Engineer: The target is a universal stress protein from Luteibacter, possibly just one domain of it: MFHHLLVATGSHPRSFRAVCAGLRLAWCTGIPVTILFVVDVSPSGGPASQGSSRDAIAAGERLFARARRIAASLRIGCTCRYGFGSDADSVIAEAMATQDCDLLVLPPPPITKPAAREAGCDV

The starting design is an 89-residue minibinder: NDPSILEILVVLIVDGRPVYIPVVIDEREEPVVIRVYNEDGELIFSGKYGADGSVLELYIDEERVRPFRDALMEVLRAIIKQAVERLNQ

Here is the predicted structure of the unmutated complex.
């Protein structure tokens, strides 16, 4: 049985959809959720238009504010955390261990595989 | 992308390794449609559920889901229950 859900997010285009799905899953299962916002601190950084960690943290604060409002309305235990690192997988693995999470939800890739053509879900 | 269709990637830990499972949930109207794919894009679960709790369609690729079947069904059962309850509001 699952005990703690981690939702790993960042500047990914579908991060807030993943947050909403994770909060709903936590509500359905009755387990708490940790929302992790991953900030890339590598020297080769993010895109030119968002080349500073300050911009990422501002985006994270906006995401956390929205997530906390939803969690409060659904009465879900919700912890919001930043993770800093150059390797998102390592940041996520460390957060799973530190927060004792046993279920993980990620945003889907921005360019989806041909699965959508067989599913009939969005075309 | 239609905002009334939810797409997520669920990650289950199976024998110490992550298994990445795309899940598509369509709750716009009855029936609720839930579809699950593997990493290769192949359909491994499809279910359609009516507001009265009836199962209108159920497809499970038992061989492909076997390594994570119990964990996957725990997640899906919770999603299905909530979606059916929402149809009755």
């Amino acid at each position: 049985m699952f005990h703690h859900l981690l939702v790993a997010t960042g500047s990914h285009p579908r991060s807030f959809r993943a947050v909403c799905a994770g909060l709903r899953l936590a509500w359905c299962t009755g387990i708490p959720v940790t929302i992790l916002f991953v900030v890339d601190v590598s020297p080769s950084g993010g895109p030119a238009s968002q080349g500073s960690s300050r911009d990422a943290i501002a985006a994270g604060e906006r995401l956390f504010a929205r997530a906390r409002r939803i969690a409060a309305s659904l009465r879900i235990g919700c912890t919001c955390r930043y993770g800093f690192g150059s390797d998102a997988d390592s940041v996520i693995a460390e957060a799973m261990a530190t927060q004792d999470c046993d279920l993980l939800v990620l945003p889907p890739p921005p360019i989806t595989k041909p699965a959508a053509r067989e599913a009939g879900c969005d075309v | 992308n239609d905002p009334s269709i939810l797409e997520i990637l669920v990650v289950l830990i199976v024998d110490g390794r992550p298994v990445y499972i795309p899940v598509v949930i369509d709750e716009r109207e009855e029936p609720v449609v839930i579809r699950v794919y593997n990493e290769d894009g192949e359909l491994i679960f499809s279910g359609k559920y009516g507001a009265d709790g009836s199962v209108l369609e159920l497809y499970i690729d038992e061989e492909r889901v076997r390594p994570f079947r119990d964990a996957l069904m725990e997640v899906l059962r919770a999603i299905i229950k909530q979606a059916v309850e929402r149809l009755n509001q």

How does it sit?

Analyst: Every structure and outcome here is computed, not measured. The binder's first strand pairs with a target strand, with backbone hydrogen bonds from L9 to target L106 and from V11 to target L104. Its second helix lies against target M1, F2, L25, W27 and C28. Binder E7 and E27 form salt bridges with target R14 and R24, respectively.

Engineer: With that as the baseline, is I25V+E74G+I79L worth keeping?

Analyst: Not especially; predicted binding barely changes. Glycine gives up helix residue E74's packing on target M1 and F2 and its hydrogen bond to F2's backbone. Strand position 25 stays off the interface, and helix position 79 loses only a glancing touch. Those contacts seem dispensable here.

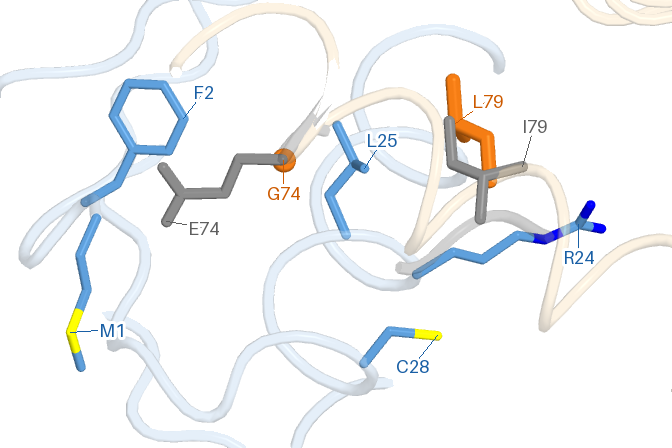
E74G and I79L near target M1, F2, R24 and L25, with old side chains gray, new ones orange and target residues blue. Each close-up shows one of several predicted models, with close polar atoms joined by dashes; only those that persist from model to model count as bonds in the text.

Engineer: How does N1W compare with the baseline?

Analyst: It probably matches it. The binder's terminal asparagine only grazes target R14 and R17. Tryptophan rests against target R24 and the pose shifts, without a clear benefit.

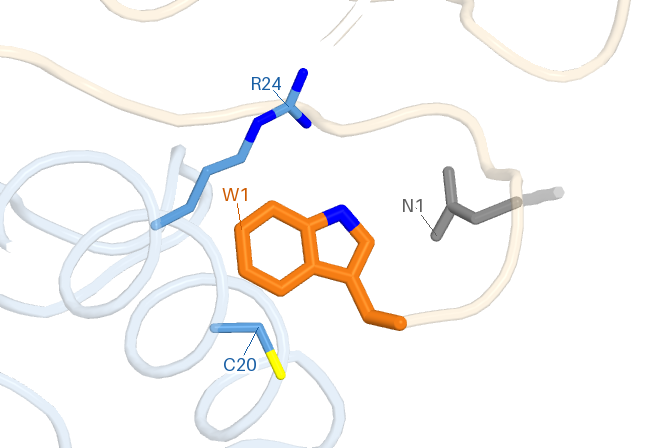
N1W near target C20 and R24, with the old binder laid onto the new pose.

Engineer: Does L6I+I79L bind less well than the baseline?

Analyst: No, it is predicted to bind far better, and becomes the baseline. Yet strand position 6 loosens its contact with target A21, and position 79 loses its faint touch on target R24 and L25. The pose shifts, perhaps to a better fit, but these contacts don't explain the gain.

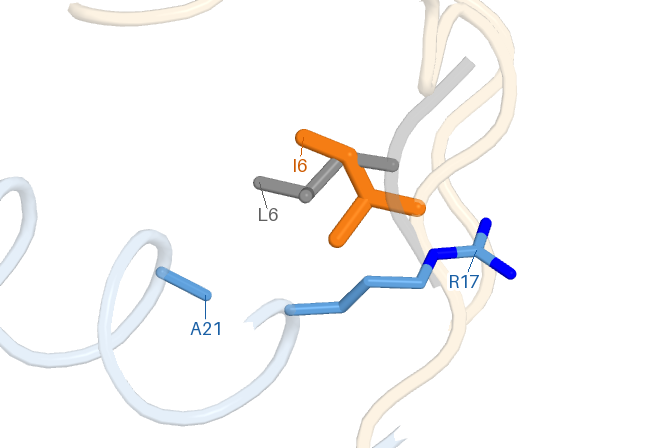
L6I beside target R17 and A21.

Engineer: Does V11Y+A71W+E74V weaken binding?

Analyst: Yes, severely in the prediction, with no reliable placement of the binder. In the baseline, V11 fits against target L104 and L106, while A71 and E74 face target M1 and F2. Large aromatic rings may crowd these sites, though no edit can be singled out.

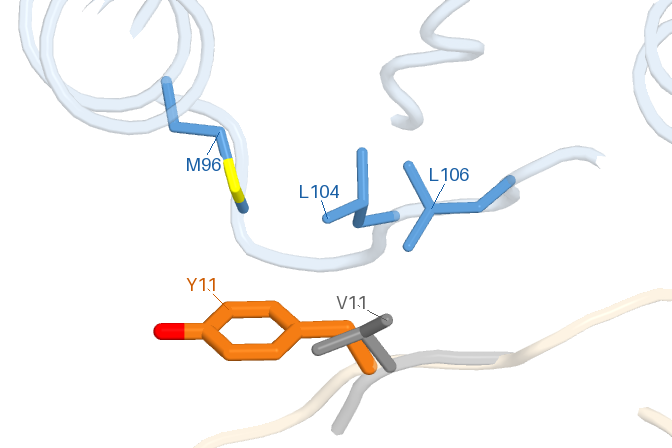
V11Y with target M96, L104 and L106.

Engineer: Is the A71I+E74I mutant a better binder?

Analyst: No, it is predicted to be far poorer, again without a dependable pose. Baseline A71 skims target M1 and F2, and E74 leans on both. Isoleucine branches close to the backbone, so two of them may fit this helix face badly.

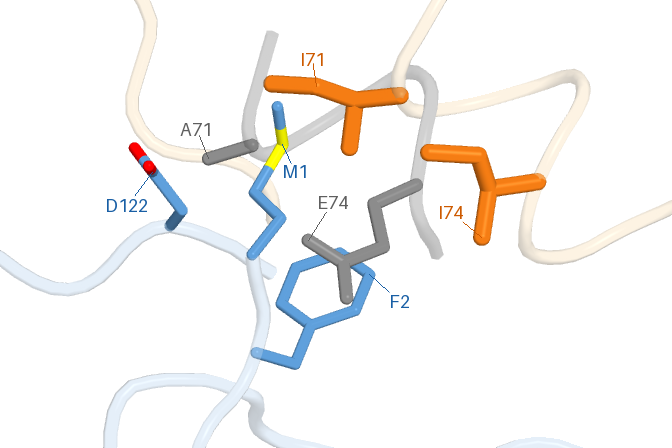
A71I and E74I with target M1, F2 and D122.

Engineer: Does E85R retain, exceed or fall short of baseline binding?

Analyst: It is expected to retain it. On the binder's second helix, glutamate hardly reaches target W27, whereas arginine lies against the ring. That closer contact is apparently not enough.

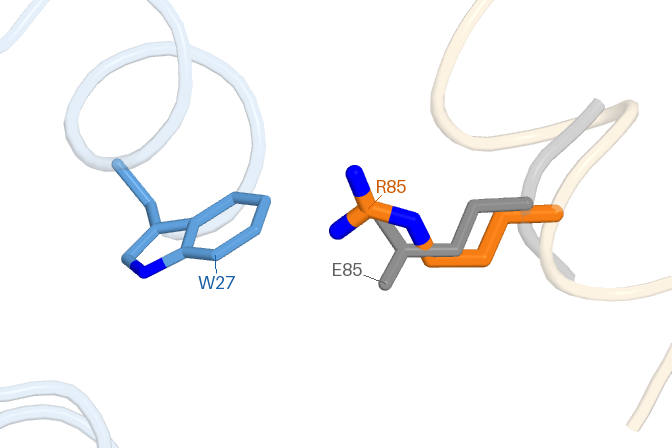
E85R beside target W27.

Engineer: Would R35Q+D70N+E85S be worth adopting?

Analyst: No, predicted binding declines. Strand position 35 has no lasting target contact either way, and helix positions 70 and 85 lose light touches on target M1 and W27. Binder L9 also leaves target P109. New hydrogen bonds from E74 to the target backbone and packing of L79 on target L25 don't compensate, and the cause is unclear.

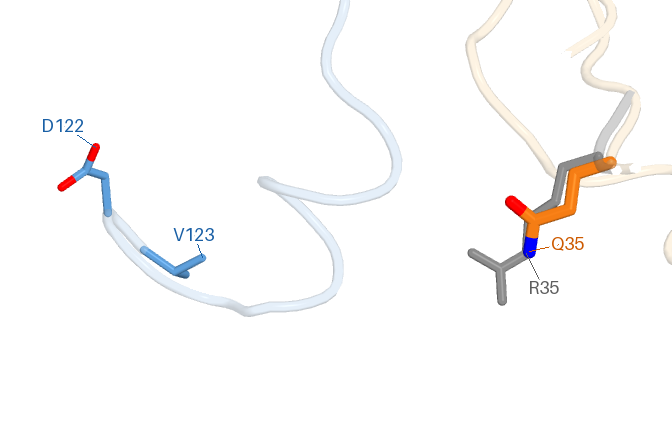
R35Q with target D122 and V123.

Engineer: How does E85M measure up?

Analyst: It probably outperforms the baseline, and replaces it. Methionine settles on target W27, which glutamate only brushes. Binder E74 also gains a hydrogen bond to target M1's backbone, and L79 meets target L25. Since arginine reaches W27 without benefit, I infer that the ring prefers an uncharged, hydrophobic partner.

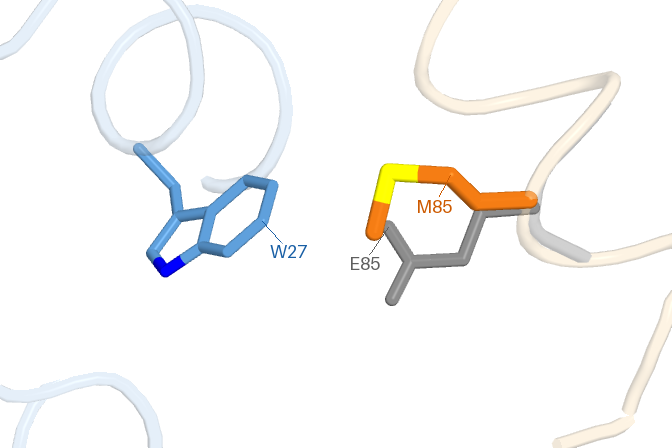
E85M beside target W27.

Engineer: Does E7Y+A71F bind less well?

Analyst: Yes, far less well, by prediction. Strand position 7 keeps target P108 but trades its salt bridge with target R14 for contact with A116. F71 presses on target F2, and binder V24 and Y37 gain contacts near the target's C-terminus. Added contact doesn't ensure improvement; the lost charge pair or the bulk at 71 may cost more.

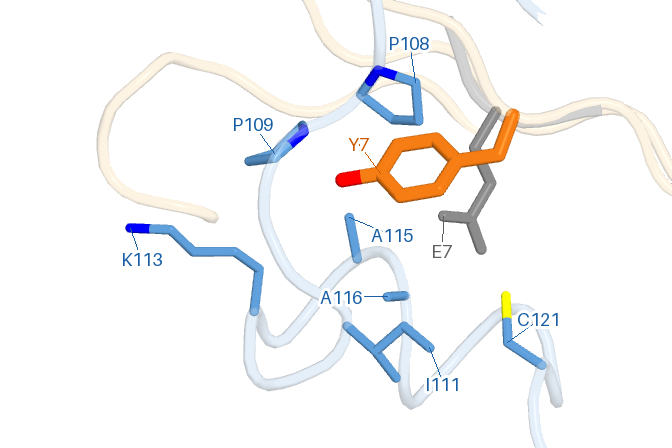
E7Y with target P108, P109, A115 and A116.

Engineer: Does I8K+V10N+E27Q weaken binding?

Analyst: Yes, the predicted loss is large, and no trustworthy pose emerges. Baseline I8 nestles among target A18, A21 and V105, an unwelcoming place for charged lysine. V10N also makes the pairing strand more polar, and E27Q removes the loop charge that pairs with target R24. Any of these could contribute.

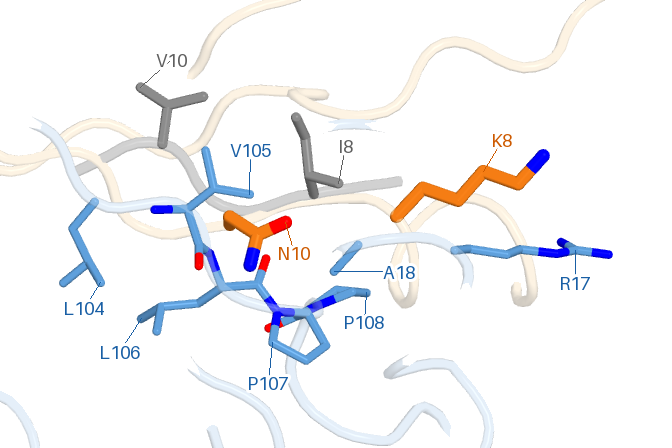
I8K and V10N near target A18, L104, V105 and L106, with the mutant laid onto the earlier design's pose.

Engineer: Does I8V+Q82L+R86L make a better binder?

Analyst: No, a far poorer one in the model. The shorter V8 keeps target V105 but loses A18 and A21. On the helix, L82 keeps target R24 but loses C28, and L86 removes a positive charge near R24. The pose shifts: binder K81 and M85 reach target C28, while V75 leaves target L25. An underfilled patch around position 8 is one plausible cause.

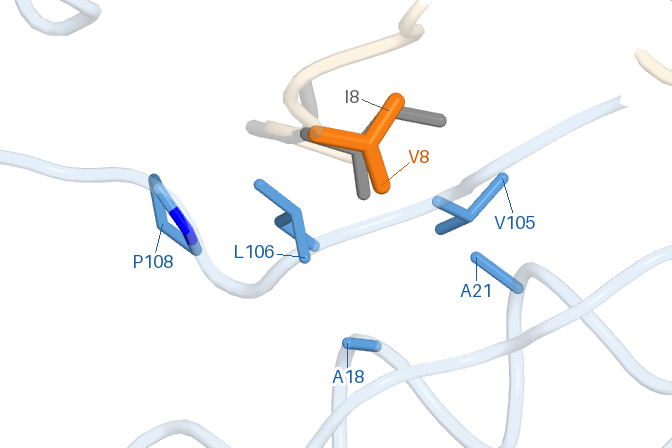
I8V with target A18, A21 and V105.

Engineer: Does V11I keep the baseline's binding?

Analyst: It is predicted to fall far short. Like valine, isoleucine hydrogen-bonds to target L104's backbone and contacts L104 and L106, but binder Y20 loses L106. That hardly explains so large a drop; the site may lack room for an extra carbon.

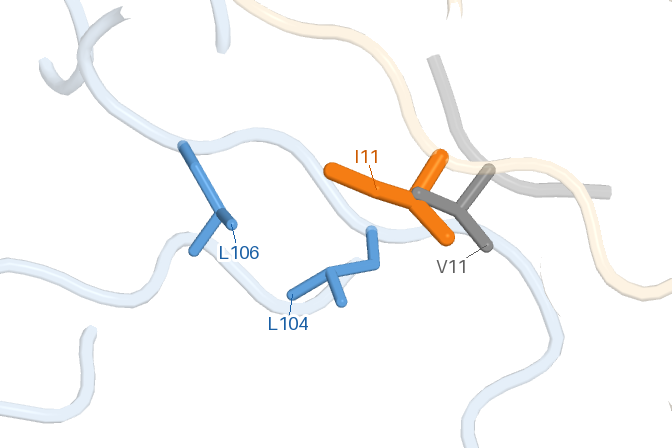
V11I beside target L104 and L106.

Engineer: Is N1D+V75L+Q82M worth keeping?

Analyst: Yes, predicted binding improves greatly, making this the baseline. Position 1, previously unengaged, forms a salt bridge and a backbone hydrogen bond with target R17. M82 keeps target R24 and C28, adding L25 and a backbone hydrogen bond with R24. Binder K81 also hydrogen-bonds to C28's backbone. L75 keeps target F2 but loses L25 and L103, while binder Y20 and L79 lose packing too. Charge pairing and methionine's flexible hydrophobic chain may both help, but the credit can't be divided.

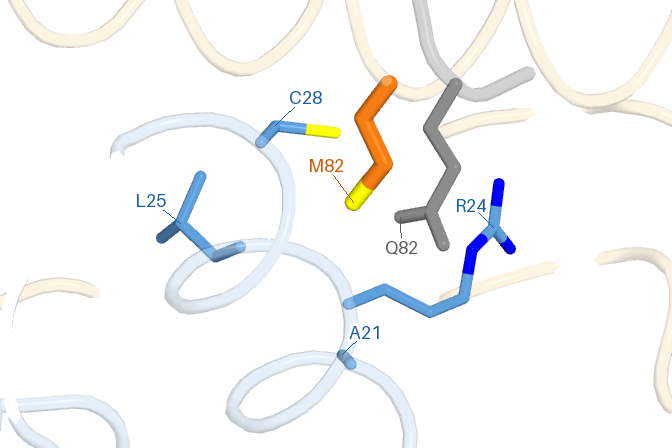
Q82M among target A21, R24, L25 and C28.

Engineer: How does L79M compare?

Analyst: It probably matches the baseline. Either side chain only grazes target L25. Binder D1's salt bridge with target R17 disappears, suggesting that it isn't essential.

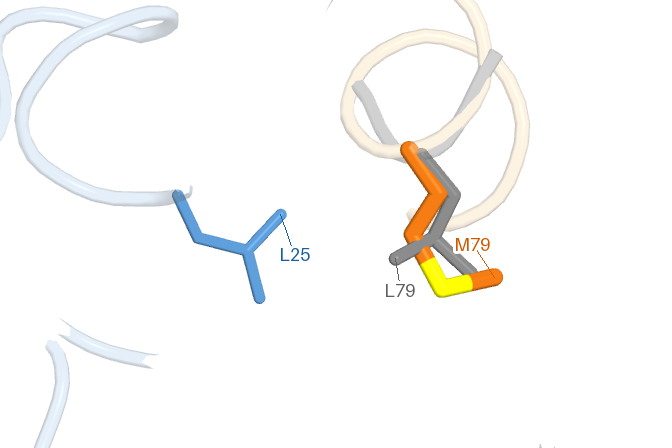
L79M beside target L25.

Engineer: Does D1L+L9M+I13Y bind less well?

Analyst: No, about as well in the prediction. Leucine at position 1 gives up target R17. M9 preserves the backbone bond and packing with target L106, and Y13 keeps target M96 while losing D102. These positions seem tolerant, unless the effects cancel.

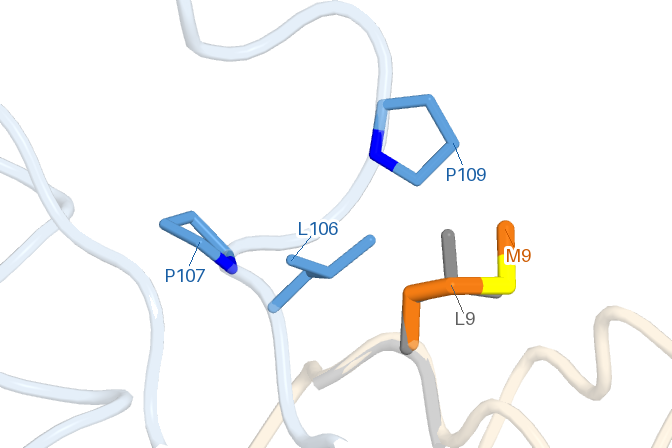
L9M with target L106, P107 and P109.

Engineer: Does V11I+L75A+K81R weaken binding?

Analyst: Yes, predicted binding drops sharply. I11 keeps its bond with target L104 and adds contact with L106. A75 still meets target F2, and R81 keeps the hydrogen bond to target C28 but not the packing. Binder L79 regains target L25, while I8 loses target A21. V11I is a likely contributor, given its earlier result alone.

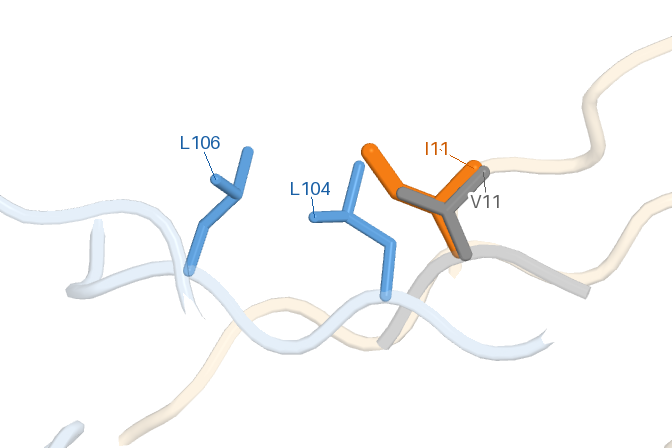
V11I against target L104 and L106.

Engineer: Which design is best overall?

Analyst: The one carrying N1D+L6I+V75L+I79L+Q82M+E85M, predicted to bind far better than the start, with a confidently modelled interface: DDPSIIEILVVLIVDGRPVYIPVVIDEREEPVVIRVYNEDGELIFSGKYGADGSVLELYIDEERVRPFRDALMELLRALIKMAVMRLNQ

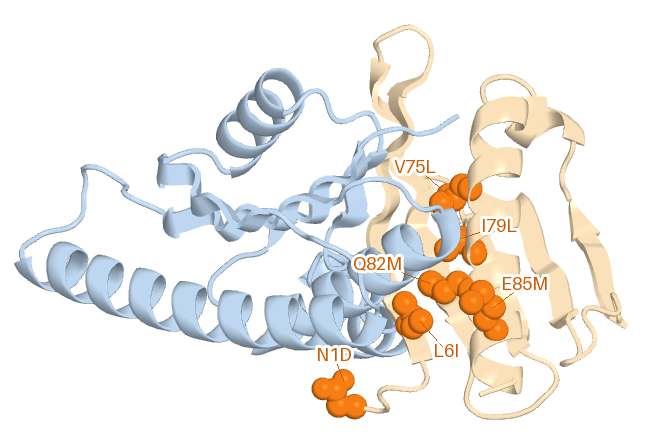
The final complex, target pale blue and binder pale orange, with side chains that differ from the start as orange spheres.

Engineer: What does this target want from a binder?

Analyst: The predictions favor a strand that pairs with target L104 and L106 through binder positions 11 and 9. They favor valine at 11 and isoleucine at 8, which covers target A18, A21 and V105; position 9 appears to accept leucine or methionine.

On the helix, they favor methionine at 85 against target W27 and, less certainly, at 82 against target R24, L25 and C28, with positions 74 and 75 covering target F2. Acidic residues at 1 and 27 complement target R17 and R24, though the first seems optional.

The clearest thing to avoid is enlarging V11. Bulk at 71 and a charged or shorter side chain at 8 also look unfavorable, although that evidence comes only from combined edits.